Mutations in an antibody Fv directed at a DUF4404 family protein

The target was a protein of the DUF4404 family, with this sequence: MGADNPVSIGGSVQGQNVVIGGTQEVHGNLSITVGAGPGPADERERLQQLIDQLTAELSRVPAEHAAEVDEVVLAAEDAVRETEGDSPEQGRLRLRGEALTRAAARLAEIGPGIVALATQVAEAITRFG

The site was largely helical and mixed nonpolar side chains with charged ones, most of them acidic. The starting binder was an antibody Fv: VH: EVQLVESGGGLVQPGGSLRLSCAASGFTLSIYRMHWVRQAPGKGLEWVASISGSSSSIYYADSVKGRFTISADTSKNTAYLQMNSLRAEDTAVYYCARTFMFGTFDYWGQGTLVTVSS VL: DIQMTQSPSSLSASVGDRVTITCRASQSIYSFFAWYQQKPGKAPKLLIYSASRLASGVPSRFSGSRSGTDFTLTISSLQPEDFATYYCQQYNVSDWTFGQGTKVEIK

Folding the sequences together gives this model.
């Protein structure tokens, strides 16, 4: 009903966050605030903020760990790029997230914040599947 | 195929205004960070401004802050650069370019020339 | 702010030569670093990202490396299509700074 129109598939197909059926609070006009959850633009913005924070933390790692930092940078770019298409595959998203957290773990003693941010990135990308 | 096409350049007097457009095709503007980068004749590249796909994160170079405004219209898949209070040192080819969430510019437009002179 | 200093500003070389261009960052940027090639009248083209990774379609004669804050672009055997201006760029932490450029000219 309201989940499909006016907030039907149109919202979910073009990157609008589609929250099906969950909301009980719709009053009057049903522009369906499928906004009970974040929309696709909000998910992208959150992921961007996490990437910015991760990059900042990586920039503070001592220079002798450049190889480990390089691995995290590449894994993060791969993970983020996996979200680029219209229908990212959930299995591939998880695989990229796992690769990112493994790379970040090599910096755990020096940058525990890096591990935490990499984990949040790995979780955030799954929301695009 | 990804394409970026700039338009709106031209000759303008100091103190004048101009609006540049960057029409995107082959990708959805709202999921990329869009940038303007300029190059004065015979000089190097200078980053000018950027906007996130949601338009919620905007940055400007100090040299243009307060005078230039970057924006995007997702319904037209187009980014814009409004340039006010133009000065001779703003004379350049203006490129639009994109990044996908990380900082390399993987695609660039062909550029549009802005000349600011009396 | 992070400054990127390229050297040399220009060089002359012959087809077949090995060419090396360097770029120094004013502070550590790790591998948040790229090289671009620009031919006259054209937009820049990404060559190298993450300091040493070739962008898609870039010939293997191009390579990038890093030692501390010094970054190097090497062309192992210069070809006629490689005469261009090369720019380094850092993309560490919400900042997009380019070097001044290095023009590679035919001798």

Numbering runs sequentially along each chain. Antibody residues are marked heavy or light, and unmarked residues belong to the target. At the outset, CDR-H3 lay against L47, I51, A76 and V80, near the charged R44, E77, R81 and E84, while CDR-L1 covered the surface around L58, V69, D70 and V73. All structures and binding effects were computed rather than measured, and may be in error. Each candidate was made from the working design, the best one so far.

1. Light R53S shortened a CDR-L2 arginine that rested against L74. The predicted grip on the target loosened, and the mutation was dropped. The variant could not be placed reliably, so loss of the long side chain's contact with L74 was only a plausible cause.

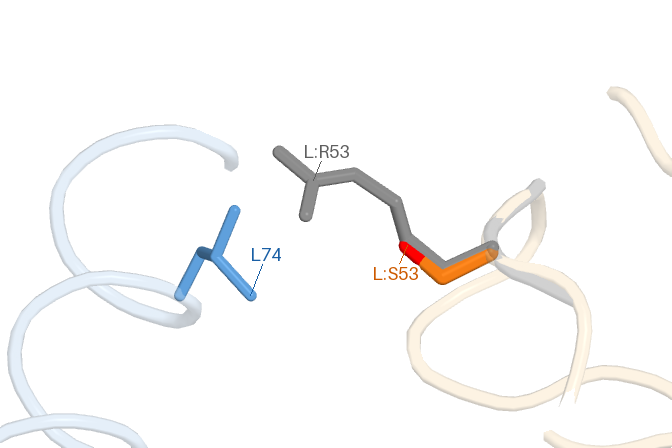
Light R53S near L74, with the variant laid onto the earlier pose, the old side chain in gray, the new one in orange and the target in blue. Dashes in these pictures mark polar contacts in a single prediction; some don't hold up in repeat predictions, and the text doesn't count them.

2. Heavy F102Y added a hydroxyl to a CDR-H3 ring that touched I51, A76 and E77. Its effect on binding was evaluated, and the prediction was strongly unfavorable. No dependable pose emerged. The ring probably occupied a close-fitting, mostly nonpolar space that could not accommodate an extra polar group.

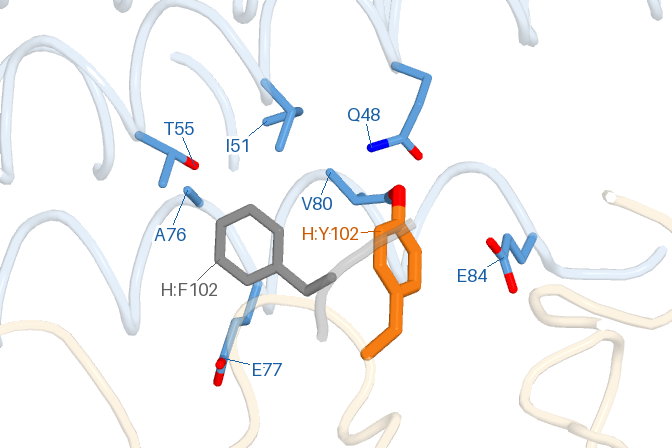
Heavy F102Y with target residues including I51, A76, E77 and V80.

3. Light S31N replaced a CDR-L1 serine that was hydrogen-bonded to D70. Relative to the working design, the candidate was predicted to be a far poorer binder. Its placement was uncertain, leaving no contacts to explain the result. The particular geometry of the asparagine amide may have left it without suitable hydrogen-bond partners.

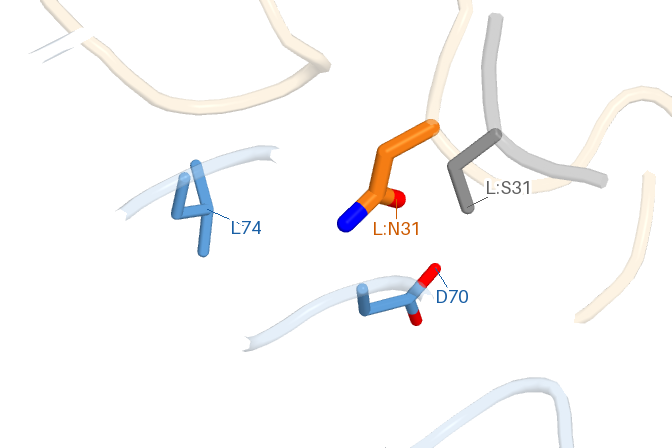
Light S31N with D70 and L74.

4. Heavy M101F changed a CDR-H3 methionine that lay against R44, L47, Q48 and V80 and made a backbone hydrogen bond to Q48. This form was predicted to grip the target more tightly and became the working design. Phenylalanine kept all of those contacts. The pose shifted, bringing light S50 against L74 and taking heavy F100 off R44. A flat, rigid ring probably filled the same space better than flexible methionine.

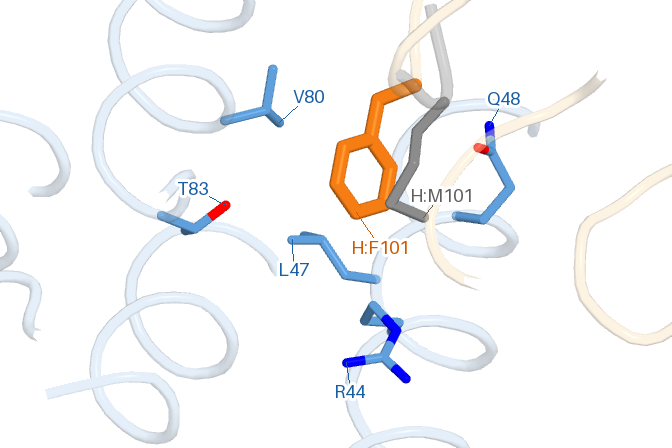
Heavy M101F with R44, L47, Q48, V80 and T83, with the old binder laid onto the new pose.

5. Heavy G103K put a long, positive side chain on a CDR-H3 glycine that had no consistent target contact. Modelled binding dropped sharply, and glycine was retained. The complex could not be modelled with confidence. Although the site was acidic, the loop may have needed glycine's small size or backbone freedom to position the neighboring aromatic residues.

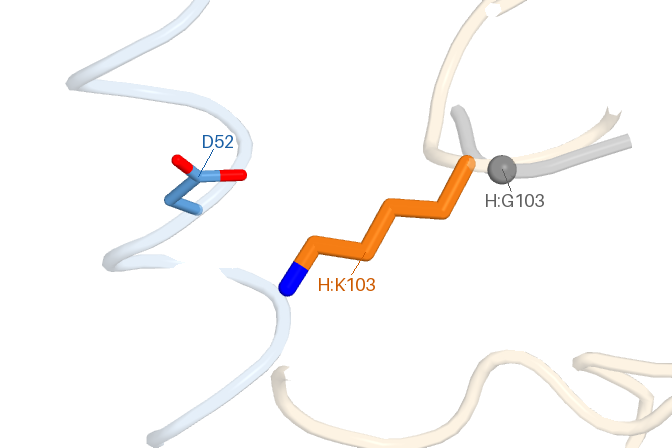
Heavy G103K with D52.

6. Light D95E lengthened an acidic CDR-L3 residue that made no lasting contact with the target. The computed effect on binding, judged against the working design, was neutral, and aspartate stayed. Glutamate found no stable partner either, as might be expected of a conservative change outside the contact surface.

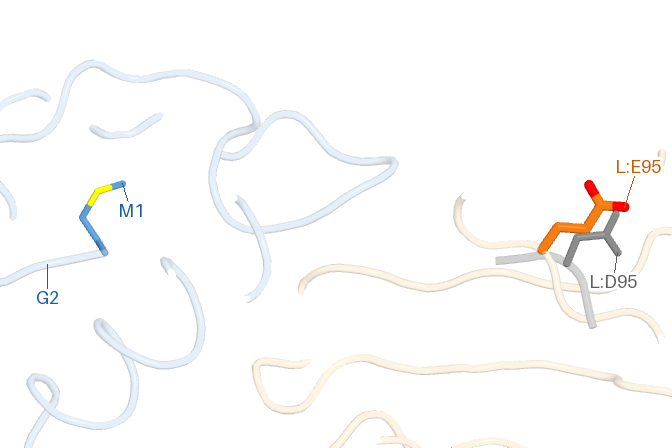
Light D95E with target residues M1 and G2.

7. Heavy T104Y enlarged a CDR-H3 threonine that only grazed R81. The predicted grip tightened greatly, and the working design became heavy M101F+T104Y. Tyrosine lay against E77 and formed hydrogen bonds to both E77 and R81, suggesting that its reach and hydroxyl engaged charged residues that threonine was too short to use. The pose also shifted, which may have contributed. Heavy I31 and heavy F100 gained backbone hydrogen bonds to R44, and heavy R98 came near the similarly charged R81. Packing was lost between heavy I31 and R44, light Y49 and R81, and light S50 and L74.

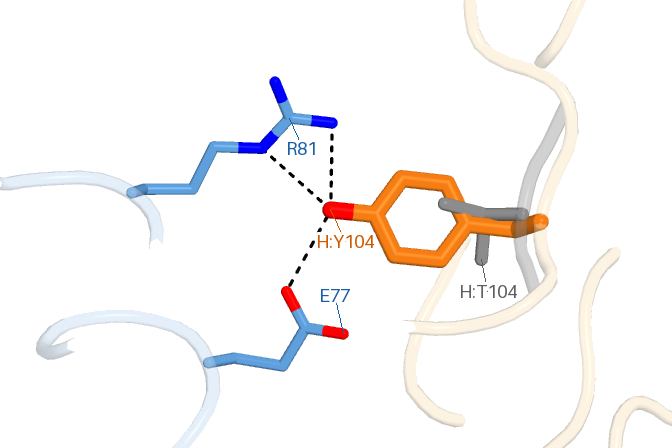
Heavy T104Y with E77 and R81.

8. Light S31L exchanged the serine bonded to D70 for a nonpolar residue. On evaluation, the predicted effect on binding was neutral, and serine was kept. Leucine gave up the hydrogen bond but settled against D70, V73 and L74, apparently an even trade. Neither added size nor loss of that bond therefore seemed enough to explain the earlier asparagine result.

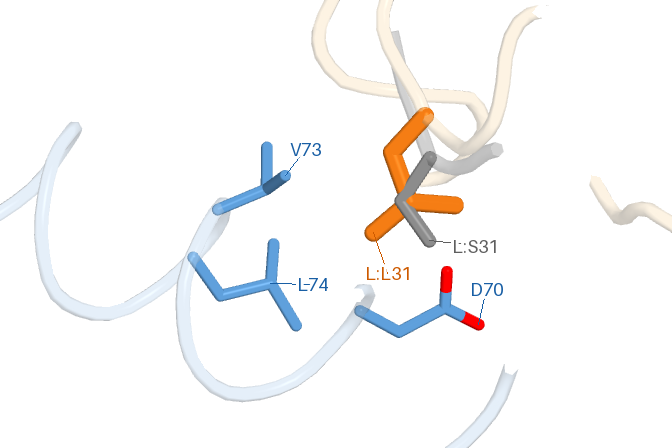
Light S31L with D70, V73 and L74.

9. Heavy F101R put a charged side chain in place of the ring contacting R44, L47, Q48 and V80. Compared with the working design, this made the Fv a much poorer predicted binder. Arginine retained the backbone bond to Q48 and still touched R44 and V80, but it lost the packing with L47 and Q48 and brought its positive charge close to R44. The backbone bonds from heavy I31 and heavy F100 to R44 also disappeared. Repulsion and poorer nonpolar contact were the likely causes.

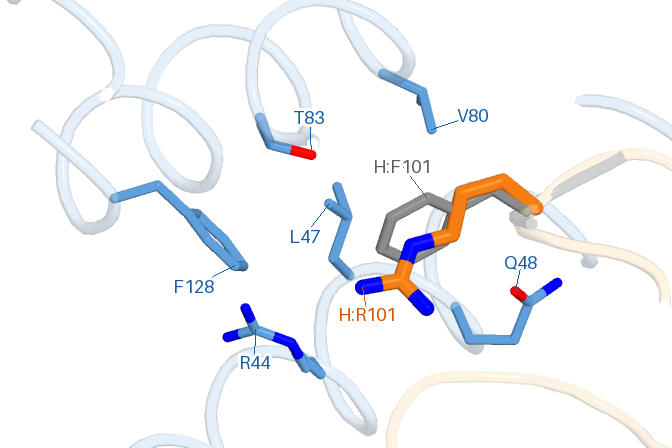
Heavy F101R with target residues including R44, L47, Q48 and V80.

10. Heavy R98I removed a CDR-H3 arginine that formed a salt bridge with E84 while sitting near R81. This form was expected to grip about as tightly as the working design and was not adopted. Isoleucine made no persistent target contact. In a shifted pose, light S50 and light Y91 gained hydrogen bonds to E77, while the backbone bonds to R44 and the packing of heavy Y104 against E77 were lost. The new bonds and relief from repulsion by R81 may have offset the losses, including the salt bridge.

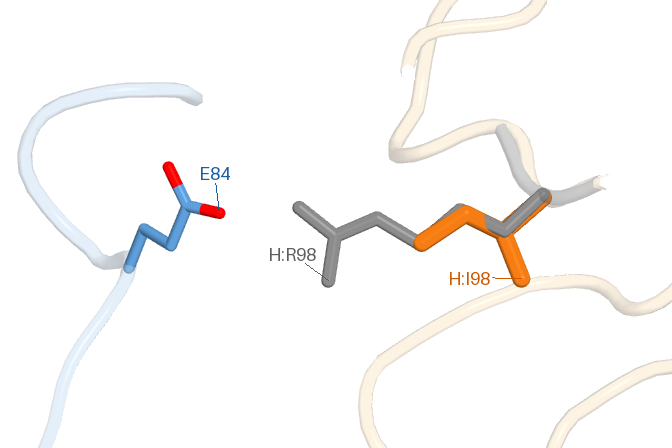
Heavy R98I with E84.

11. Light Y30L replaced a CDR-L1 tyrosine that touched S59, A66 and V69 and was hydrogen-bonded to the V61 backbone. Modelled binding held steady, and tyrosine remained. Leucine contacted L58 and V69 without the hydrogen bond, and light V93 lost contact with T55. Nonpolar contact with L58 apparently compensated for what the tyrosine had supplied.

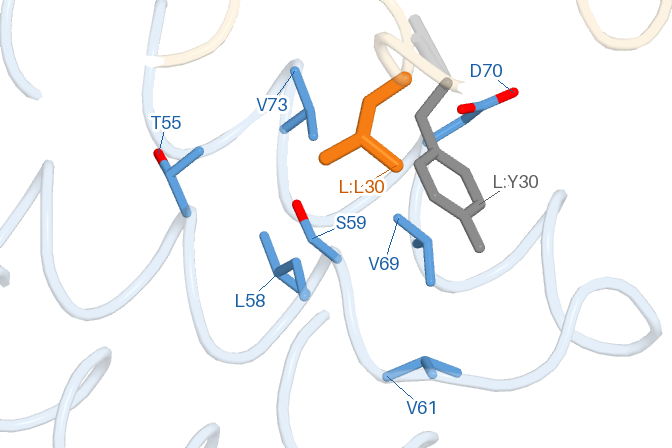
Light Y30L with target residues including L58, S59, V61 and V69.

12. Heavy F101L substituted a smaller, branched side chain for the ring set among R44, L47, Q48 and V80. The effect, judged against the working design, was a large reduction in predicted binding. Leucine no longer reached R44 but preserved the other contacts, including the backbone bond to Q48. The backbone bonds to R44 were lost, although heavy F100 now leaned on R44, and light S50 and light Y91 bonded to E77. Hydrophobicity alone seemed insufficient here without the breadth of the ring.

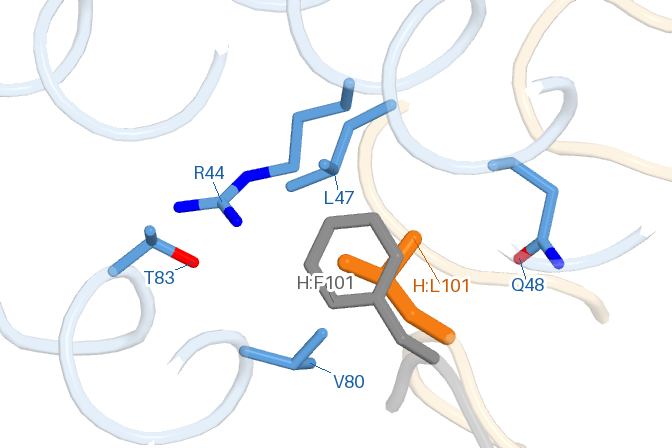
Heavy F101L with R44, L47, Q48, V80 and T83.

13. Light N92Y introduced a ring at a CDR-L3 asparagine that made only glancing contact with T55 and S59. The computed grip loosened, and the mutation was set aside. Tyrosine rested against S59. Elsewhere, E77 gained hydrogen bonds from light S50 and light Y91 but lost the one from heavy Y104, and the backbone bonds to R44 gave way to packing by heavy I31. The added bulk may have unsettled the heavy-chain contacts for little local return.

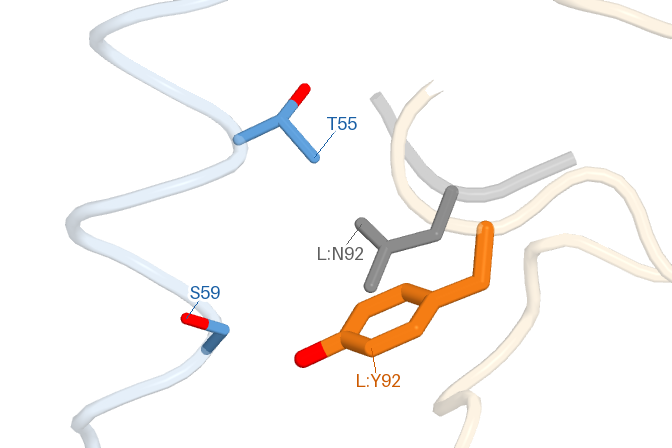
Light N92Y with T55 and S59.

14. Heavy F102W enlarged the ring that now contacted I51, A76, E77 and V80. The predicted effect on binding was strongly unfavorable, and phenylalanine was retained. Tryptophan still touched I51, A76 and E77 and added a hydrogen bond to E77, but contact with V80 and the backbone bonds to R44 were lost. Together with the tyrosine result, this suggested a space closely matched to phenylalanine.

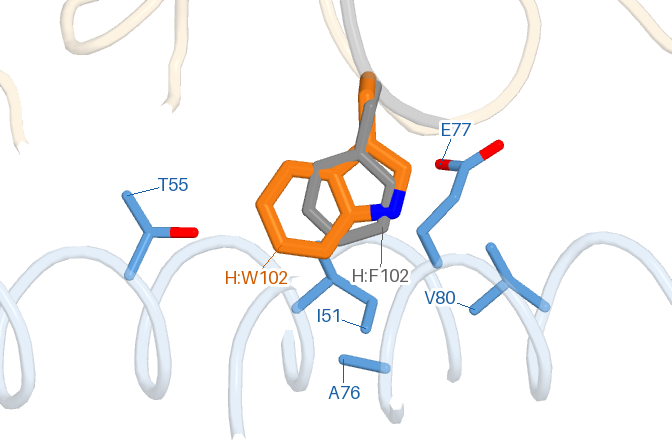
Heavy F102W with I51, T55, A76, E77 and V80.

The best design overall was heavy M101F+T104Y, which had a confidently modelled interface and was predicted to bind far better than the starting Fv. Its sequence was: VH: EVQLVESGGGLVQPGGSLRLSCAASGFTLSIYRMHWVRQAPGKGLEWVASISGSSSSIYYADSVKGRFTISADTSKNTAYLQMNSLRAEDTAVYYCARTFFFGYFDYWGQGTLVTVSS VL: DIQMTQSPSSLSASVGDRVTITCRASQSIYSFFAWYQQKPGKAPKLLIYSASRLASGVPSRFSGSRSGTDFTLTISSLQPEDFATYYCQQYNVSDWTFGQGTKVEIK

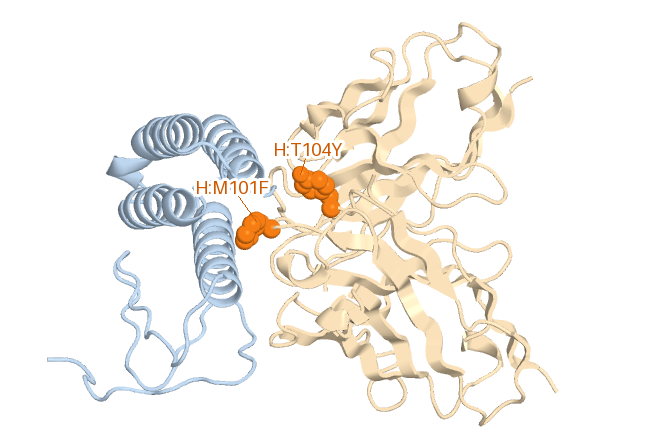
The whole final complex, with the target in pale blue, the binder in pale orange and the side chains of heavy M101F+T104Y as orange spheres.

For this target, the predictions favored an interface carried by an aromatic CDR-H3. They preferred phenylalanine at heavy 101 against R44, L47, Q48 and V80, phenylalanine at heavy 102 against I51, A76, E77 and V80, and tyrosine at heavy 104 to bond with E77 and R81. Heavy F100 adjoined this core but was never varied. Glycine at heavy 103, asparagine at light 92 and arginine at light 53, which touched L74 and paired with D78 in the final model, each fared better than the one alternative tried. There was more latitude at light 30 (tyrosine or leucine), light 31 (serine or leucine) and heavy 98 (arginine or isoleucine). The predictions argued against positive charge or a smaller aliphatic residue at heavy 101, a larger or more polar ring at heavy 102, lysine at heavy 103, asparagine at light 31, serine at light 53 and tyrosine at light 92.